# Mutating a minibinder against a Deinococcus Roadblock/LC7 protein

The target is a Roadblock/LC7 domain-containing protein from Deinococcus.

Target sequence: MVAAPPTPDRVRQQAQMFVAGLSVLPGVTAACAFDPQGEPLTTPDLLSAQVGTYLKFLLTAAQTLAPHLRTGLPLKAAQLEFQDRVLVVCPFEGGFAAVLVRDTPGASSVKAWMRSRMG

Starting binder sequence: SEFELLEFLFDRPDVFTLELEDDEFEFFPSKEESFEEFHESQASDPRRSALLRIFSEFVREILRHLASGGSEEFPEERLERYEEEVREVLSQ

Modelled complex:
């Protein structure tokens, strides 16, 4: 039995579930999900579509590189640490989530949460 | 409040991390060591060093584009060039 590809409504519903769960984690100040083109799948409260487009390019470049840094392993997350906040970008089937958190322990919780939901 | 563009326009990240299933690759773009100097410290694996340099330059271009106010769309042609550069290294 081969599962059908997810429909647009199913992808959006999953994106809303991810953002809802991420938004209640300690230290998270913003979360948004984007489609593969960087367009928002959820309400872009603190993250704009323009940011989603740039994160798409960053994520695509990282995904191109990752299998060649460690053979056969896909990218699970990209993390950018700034002086007073951390941005975490996590791919999922149908898009990616972008999460702004206060610190690296919060970023670790975000990544663990996403991994537990993706299996 | 809103996620502010100023963080992307004027600051480089202190640490940039790519996480794979059971491994991590860290870059330190804001330390005294530049992206290029960091990649030179990986010289024992010239292929990996070249790939990391190409990636670091691409990330720097994204951040520079954001710092310019983002009035122009970041061109898809630059992503295609990045992908060609990666393929070129891999073919060696």
């Amino acid at each position: 039995m081969v599962a059908a590809p997810p429909t647009p409504d199913r992808v959006r519903q999953q994106a809303q579930m991810f953002v809802a769960g991420l938004s209640v984690l300690p230290g998270v100040t913003a979360a948004c999900a984007f489609d593969p083109q960087g367009e928002p799948l959820t309400t872009p409260d603190l993250l704009s579509a323009q940011v989603g487009t740039y994160l798409k390019f960053l994520l695509t470049a990282a995904q191109t590189l990752a299998p060649h840094l460690r053979t056969g392993l896909p990218l699970k997350a990209a993390q950018l640490e700034f002086q007073d906040r951390v941005l975490v970008v996590c791919p999922f089937e149908g898009g990616f989530a972008a999460v702004l958190v206060r610190d690296t322990p919060g970023a670790s919780s975000v990544k663990a949460w996403m991994r537990s939901r993706m299996g | 409040s809103e996620f502010e563009l100023l963080e992307f326009l004027f600051d480089r990240p202190d640490v940039f991390t790519l996480e794979l299933e059971d491994d991590e690759f860290e870059f330190f773009p804001s330390k005294e060591e530049s992206f290029e100097e960091f990649h030179e410290s990986q010289a024992s694996d010239p292929r990996r060093s070249a790939l990391l340099r190409i990636f670091s330059e691409f990330v720097r271009e994204i951040l520079r584009h954001l710092a310019s106010g983002g009035s122009e769309e970041f061109p898809e042609e630059r992503l295609e060039r990045y992908e060609e550069e990666v393929r070129e290294v891999l073919s060696q």

All structures are computer models, and the effects on binding are predicted from them rather than measured.

## 1. E7R/E21D

E7R/E21D is predicted to render the binder neither more nor less potent at binding the target. Binder position 7 has no stable contact either way. In the loop, Asp21 keeps glutamate's contacts with target Leu73 and Arg115 and adds salt bridges to Lys76 and Arg115, without evident benefit. The starting design stays.

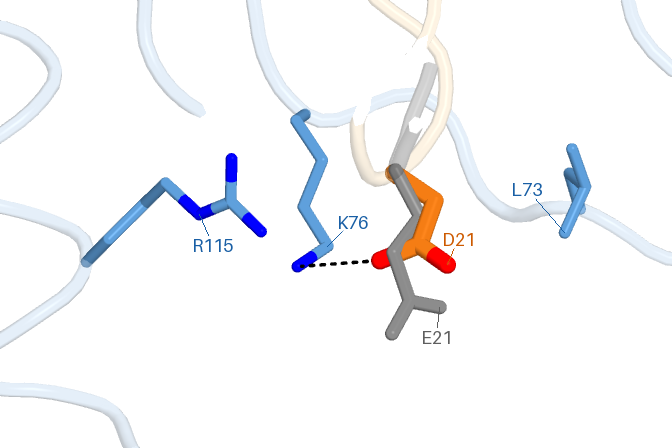
E21D beside target Leu73, Lys76 and Arg115, with the old side chain gray, the new one orange and target residues blue. Here and below, any dashes link polar atoms that lie close in one sampled model; the text goes by what most predictions agree on, which may be fewer bonds.

## 2. L5G

Introducing L5G leaves the binder's predicted affinity essentially unchanged. Leu5, in its first helix, only grazes target Gln50, and glycine grazes target Arg85, so there is probably little packing to lose.

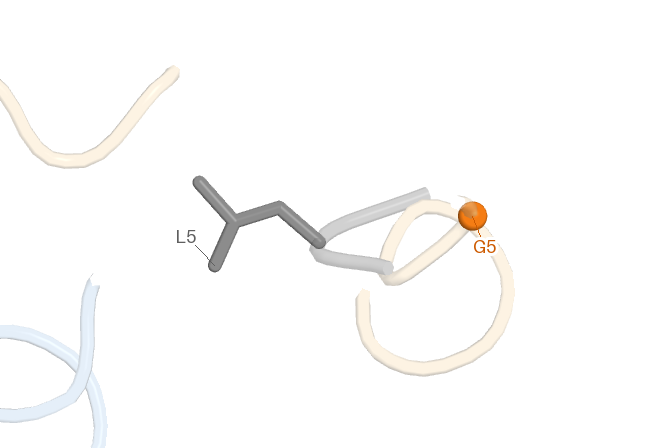
L5G, with the old binder overlaid on the new pose and no target residue near enough to draw.

## 3. L20V/D22V

Relative to the best design so far, L20V/D22V seems to leave modelled complex formation unaffected. Binder Leu20 packs against target Ala66, Arg70 and Leu73, whereas the shorter valine reaches only Ala66. Val22 gives up aspartate's salt bridge to target Arg70. These loop contacts appear dispensable.

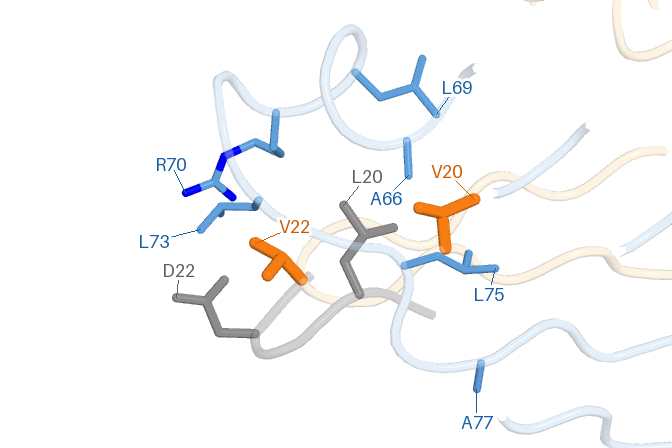
L20V/D22V, with the old binder overlaid on the new pose, near target Ala66, Leu69, Arg70, Leu73, Leu75 and Ala77.

## 4. S49A/P75F

Our calculations indicate that S49A/P75F favors complex formation. Binder position 49 has no lasting contact before or after. In the fourth helix, Phe75 packs against target Phe57, where proline had no steady partner. Binder Leu63 also gains target Tyr54, and binder Glu72 gains Thr53 and Lys56, while binder Ile62 and Phe74 leave Phe57. The new aromatic pairing is a plausible cause, though neither mutation is tested alone. Both carry forward.

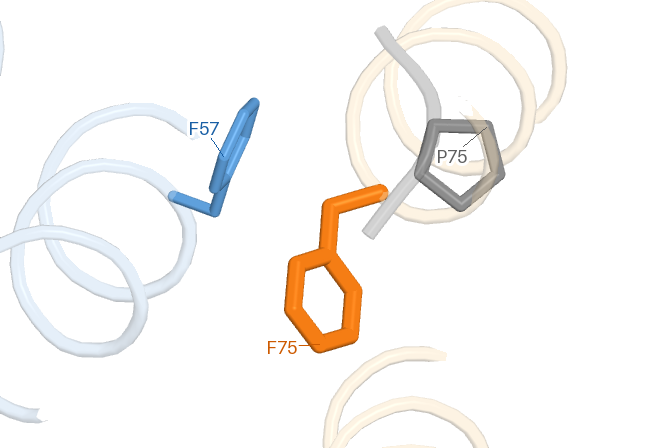
P75F beside target Phe57.

## 5. S44A

S44A is expected to leave binding unchanged. Neither serine nor alanine in this binder loop holds a contact with the target.

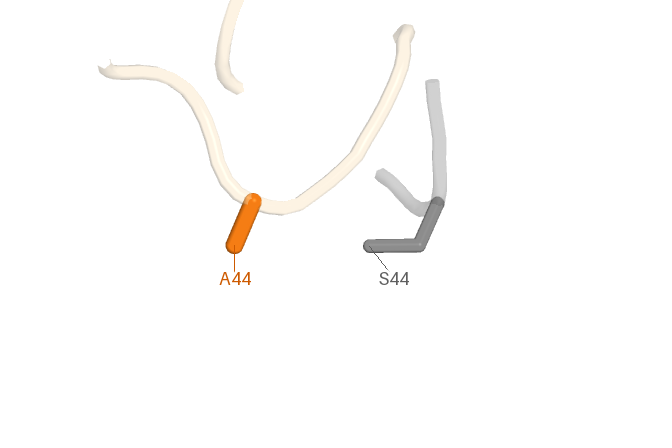
S44A, with the old binder overlaid on the new pose and no target residue within drawing range.

## 6. E21W/L52E

The predicted effect of E21W/L52E on binding is neutral. Binder Trp21 trades a salt bridge to target Lys76 for packing against Leu73 and Lys76. In the binder's third helix, Glu52 nearly loses leucine's hydrophobic contact with target Leu69. Gains and losses may cancel, or both may be small.

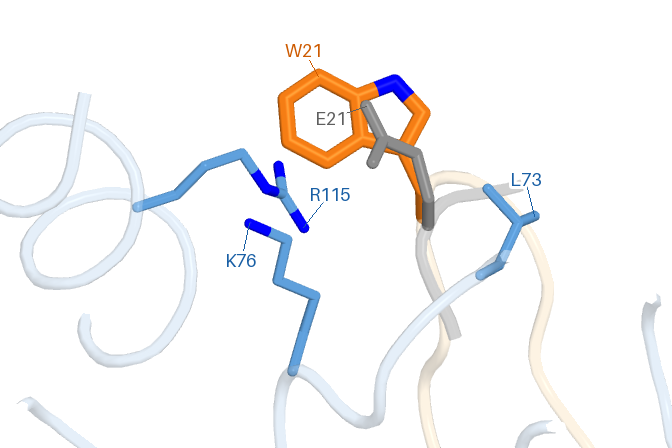
E21W beside target Leu73, Lys76 and Arg115.

## 7. E19K/L79Q

E19K/L79Q is predicted to render the binder less potent at binding the target. Binder Glu19 pairs with the backbone of target Lys76 and Ala77 and forms salt bridges to Lys111 and Arg115. Lysine merely brushes Ala77, perhaps repelled by those positive charges. At binder position 79, polar glutamine keeps target Phe57 but loses leucine's packing against Thr60 and Ala61. Either mutation could be responsible, and neither is kept.

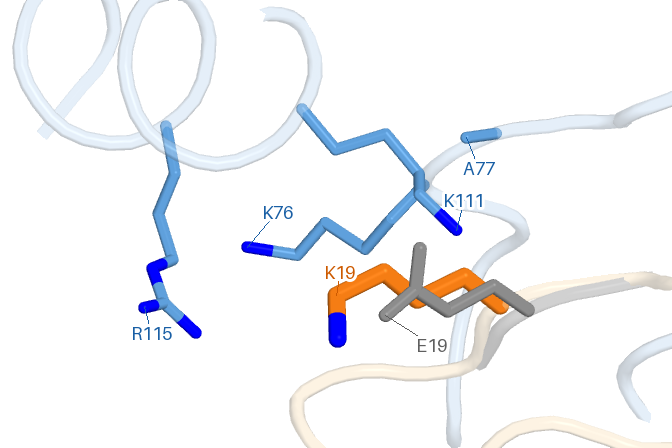
E19K beside target Lys76, Ala77, Lys111 and Arg115.

## 8. E83L

Introducing E83L leaves the computed affinity about the same. Binder Glu83 skims target Thr60 and Thr64. Leucine settles against Thr64, but binder Tyr82 loses that contact, suggesting an exchange with no net gain.

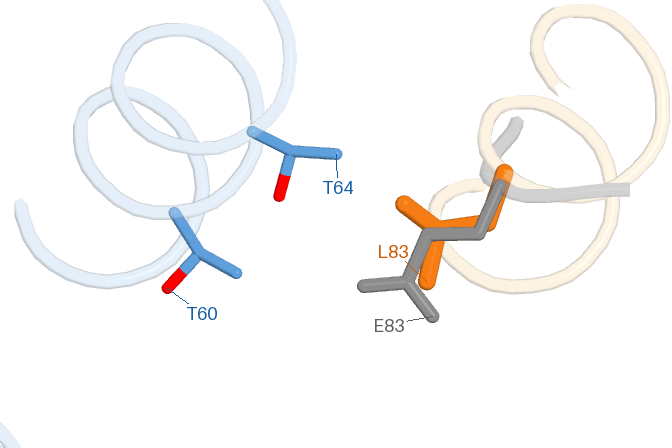
E83L beside target Thr60 and Thr64.

## 9. F8D/E19G

Relative to the best design so far, F8D/E19G seems to leave predicted complex formation unaffected. Binder Asp8 loses phenylalanine's packing against target Phe82, Arg85 and Leu100. Binder Gly19 loses the salt bridges but still pairs with the target's backbone, now at Gln79. Glutamate therefore looks optional here, and the setback in mutant 7 more likely reflects the added lysine or L79Q.

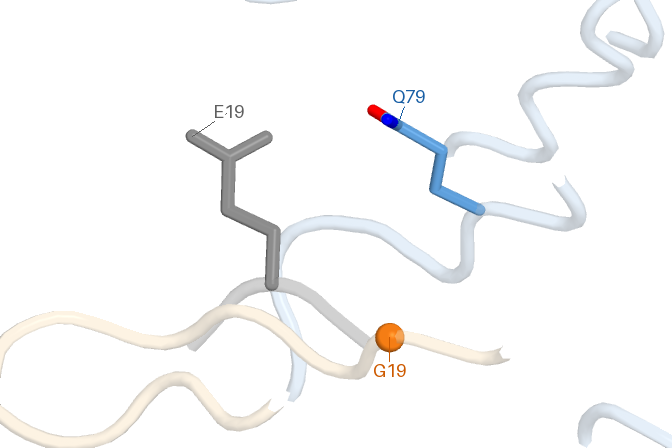
E19G near target Gln79, with the old binder overlaid on the new pose.

## 10. Y82F

Our calculations indicate that Y82F is neutral toward complex formation. Removing the binder's hydroxyl costs a hydrogen bond to the backbone of target Ala61, while the ring still rests on Ala61 and Thr64. That bond apparently adds little.

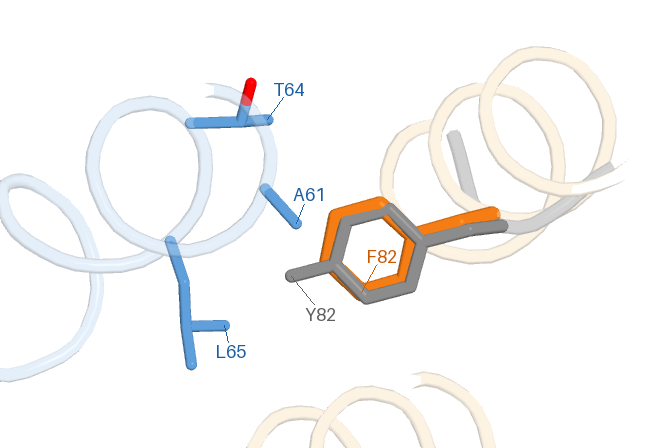
Y82F beside target Ala61, Thr64 and Leu65.

## 11. L5F/L9V

L5F/L9V leaves modelled binding unchanged. Binder position 5 keeps target Leu100 and swaps Leu47 for Phe82 and Arg85. The smaller binder Val9 keeps target Phe82 but loses Val51. This patch seems to accept different hydrophobic shapes.

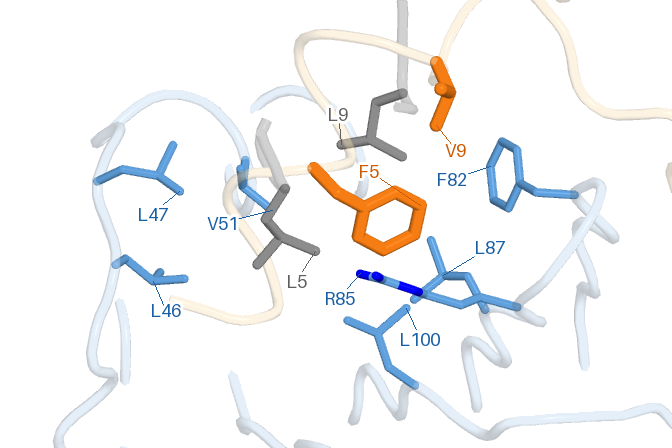
L5F/L9V among target Leu46, Leu47, Val51, Phe82, Arg85, Leu87 and Leu100.

## 12. L51N

The predicted effect of L51N on binding is negative. Asparagine in the binder's third helix still touches target Leu65, but a polar amide is probably a poor substitute for leucine against that nonpolar side chain. Binder Leu52, Phe58 and Glu72 also lose their packing with target Leu69, Phe57 and Thr53, respectively. Leu51 stays.

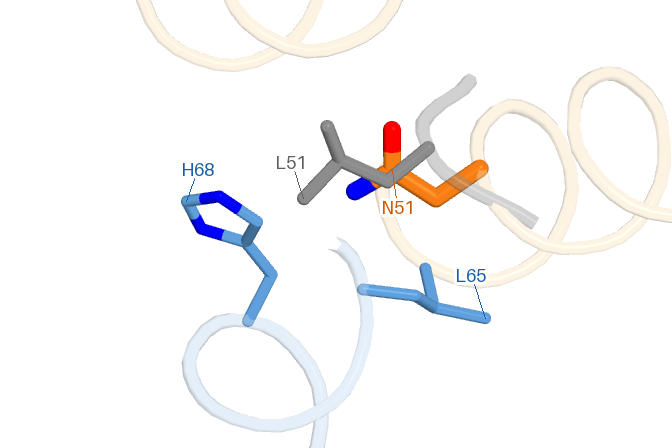
L51N beside target Leu65 and His68.

## 13. R48E

R48E is predicted to render the binder more potent at binding the target. Arg48, in the binder's third helix, hydrogen-bonds to the backbone of target Leu69. Glutamate instead packs against Leu69 and engages target Arg70 through a salt bridge and a hydrogen bond to its backbone. Binder Gln42 also gains a backbone hydrogen bond to Arg70. Replacing a like charge with an opposite one plausibly explains the gain, and R48E carries forward.

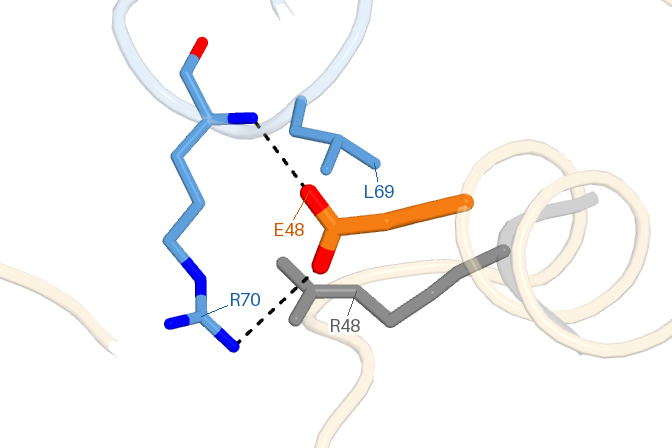
R48E beside target Leu69 and Arg70.

## 14. E21G

Introducing E21G leaves the expected affinity unchanged. Binder Glu21 packs against target Leu73 and Lys76 and pairs with the lysine's charge, while glycine hardly reaches either. As aspartate and tryptophan also suggest, this side chain seems to matter little.

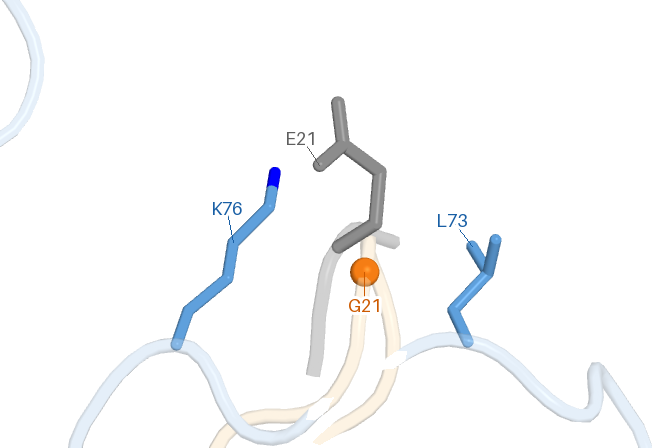
E21G beside target Leu73 and Lys76.

## 15. E21Q/Q42D

Relative to the best design so far, E21Q/Q42D seems to disfavor modelled complex formation. Binder Gln21 retains its packing but loses the salt bridge to target Lys76. In the binder's second helix, Asp42 loses the backbone hydrogen bond to target Arg70 and scarcely meets it. Given the tolerance at position 21, Q42D is the likelier cause, though it is not isolated. Both are dropped.

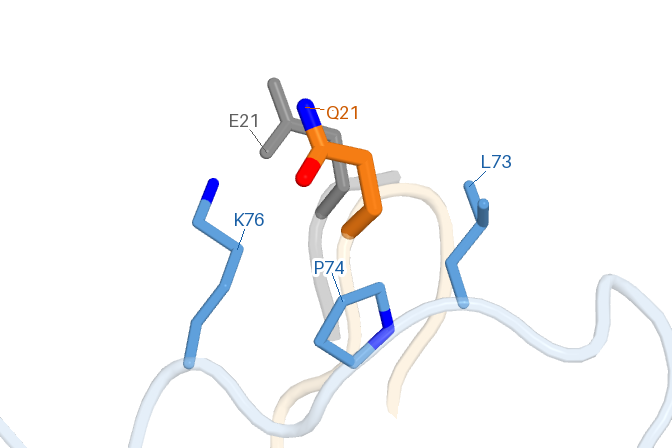
E21Q beside target Leu73, Pro74 and Lys76.

## 16. E48K/F75L

Our calculations indicate that E48K/F75L disfavors complex formation. Binder Lys48 bonds to the backbone of target Leu69, as arginine did, and the links from binder positions 48 and 42 to target Arg70 disappear. Binder Leu75 still meets target Phe57, but without an aromatic ring. The result fits a preference for negative charge at 48, although F75L may contribute. Neither is kept.

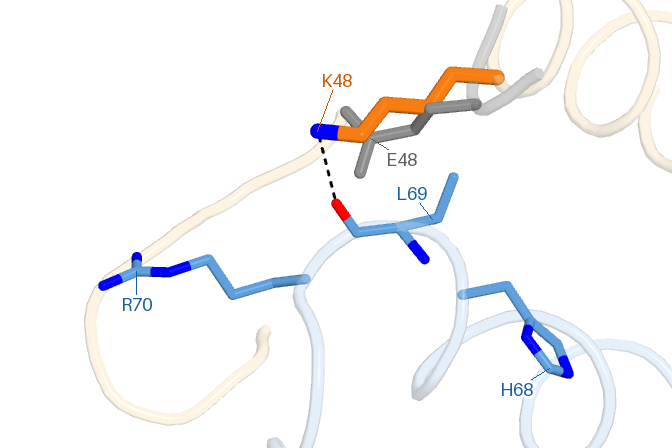
E48K beside target His68, Leu69 and Arg70.

## 17. F25Y

F25Y is predicted to leave binding unchanged. The ring on the binder's second strand still lies against target Leu69 and Arg70, and tyrosine adds a hydrogen bond to Arg70. That bond may only repay the cost of taking the hydroxyl out of water.

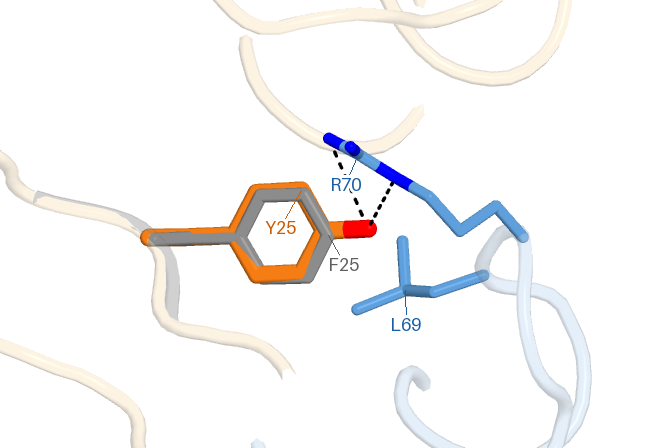
F25Y beside target Leu69 and Arg70.

## 18. P13L

The computed effect of P13L on binding is neutral. Leucine in this binder loop keeps proline's contacts with target Leu80 and Phe82 and adds Glu81. Other contacts form nearby, but binder Phe8 leaves target Phe82 and Arg85, possibly offsetting them.

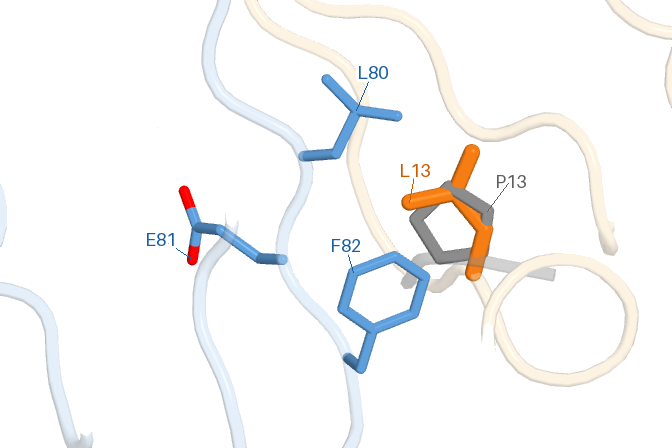
P13L beside target Leu80, Glu81 and Phe82.

## 19. E2Q

E2Q is predicted to render the binder neither more nor less potent at binding the target. Binder Gln2 stays against target Ser48 without glutamate's hydrogen bond, which appears unimportant.

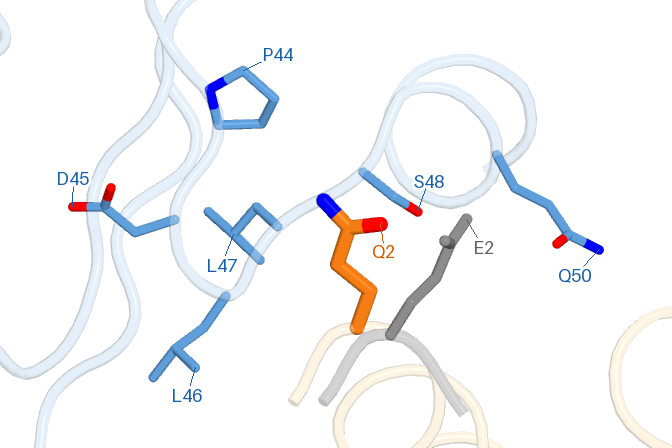
E2Q beside target Pro44, Asp45, Leu46, Leu47, Ser48 and Gln50.

## The final design and what the target wants

The best design overall is mutant 13, carrying R48E/S49A/P75F. Its predicted binding is far better than that of the starting design, and its interface is modelled with confidence.

Final binder sequence: SEFELLEFLFDRPDVFTLELEDDEFEFFPSKEESFEEFHESQASDPREAALLRIFSEFVREILRHLASGGSEEFFEERLERYEEEVREVLSQ

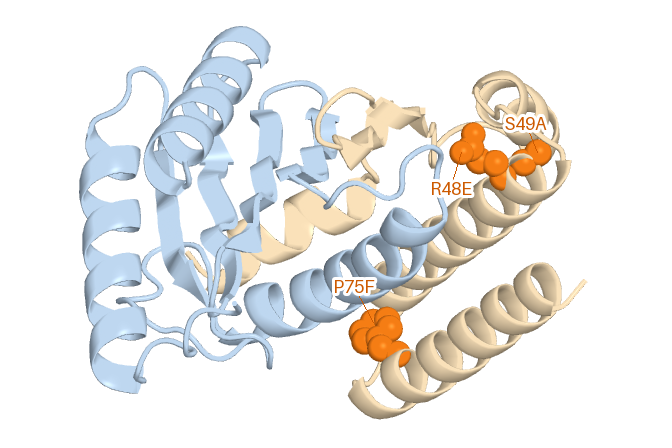
The final complex, with the target pale blue, the binder pale orange and the side chains changed by R48E/S49A/P75F as orange spheres.

The predictions favor hydrophobic cover along the target helix from Tyr54 to Leu65. Binder Phe58, Phe75 and Leu79 gather around target Phe57, while binder Leu51 and Phe55 cover target Leu65. Leucine at 51 has direct support, whereas Phe75 and Leu79 are supported only by paired mutations. Just beyond that helix, target Arg70 favors glutamate at binder position 48, probably helped by binder Gln42. The binder's first strand, residues 14 to 19, pairs with the target strand from Lys76 to Glu81 through backbone hydrogen bonds, with the untested binder Phe16 and Leu18 adding nonpolar packing.

The predictions argue against a polar amide at binder position 51 and positive charge at 48, and less certainly against Lys19, Asp42 and Gln79. Extra contacts at binder positions 13, 21, 25 and 83 bring no clear predicted gain.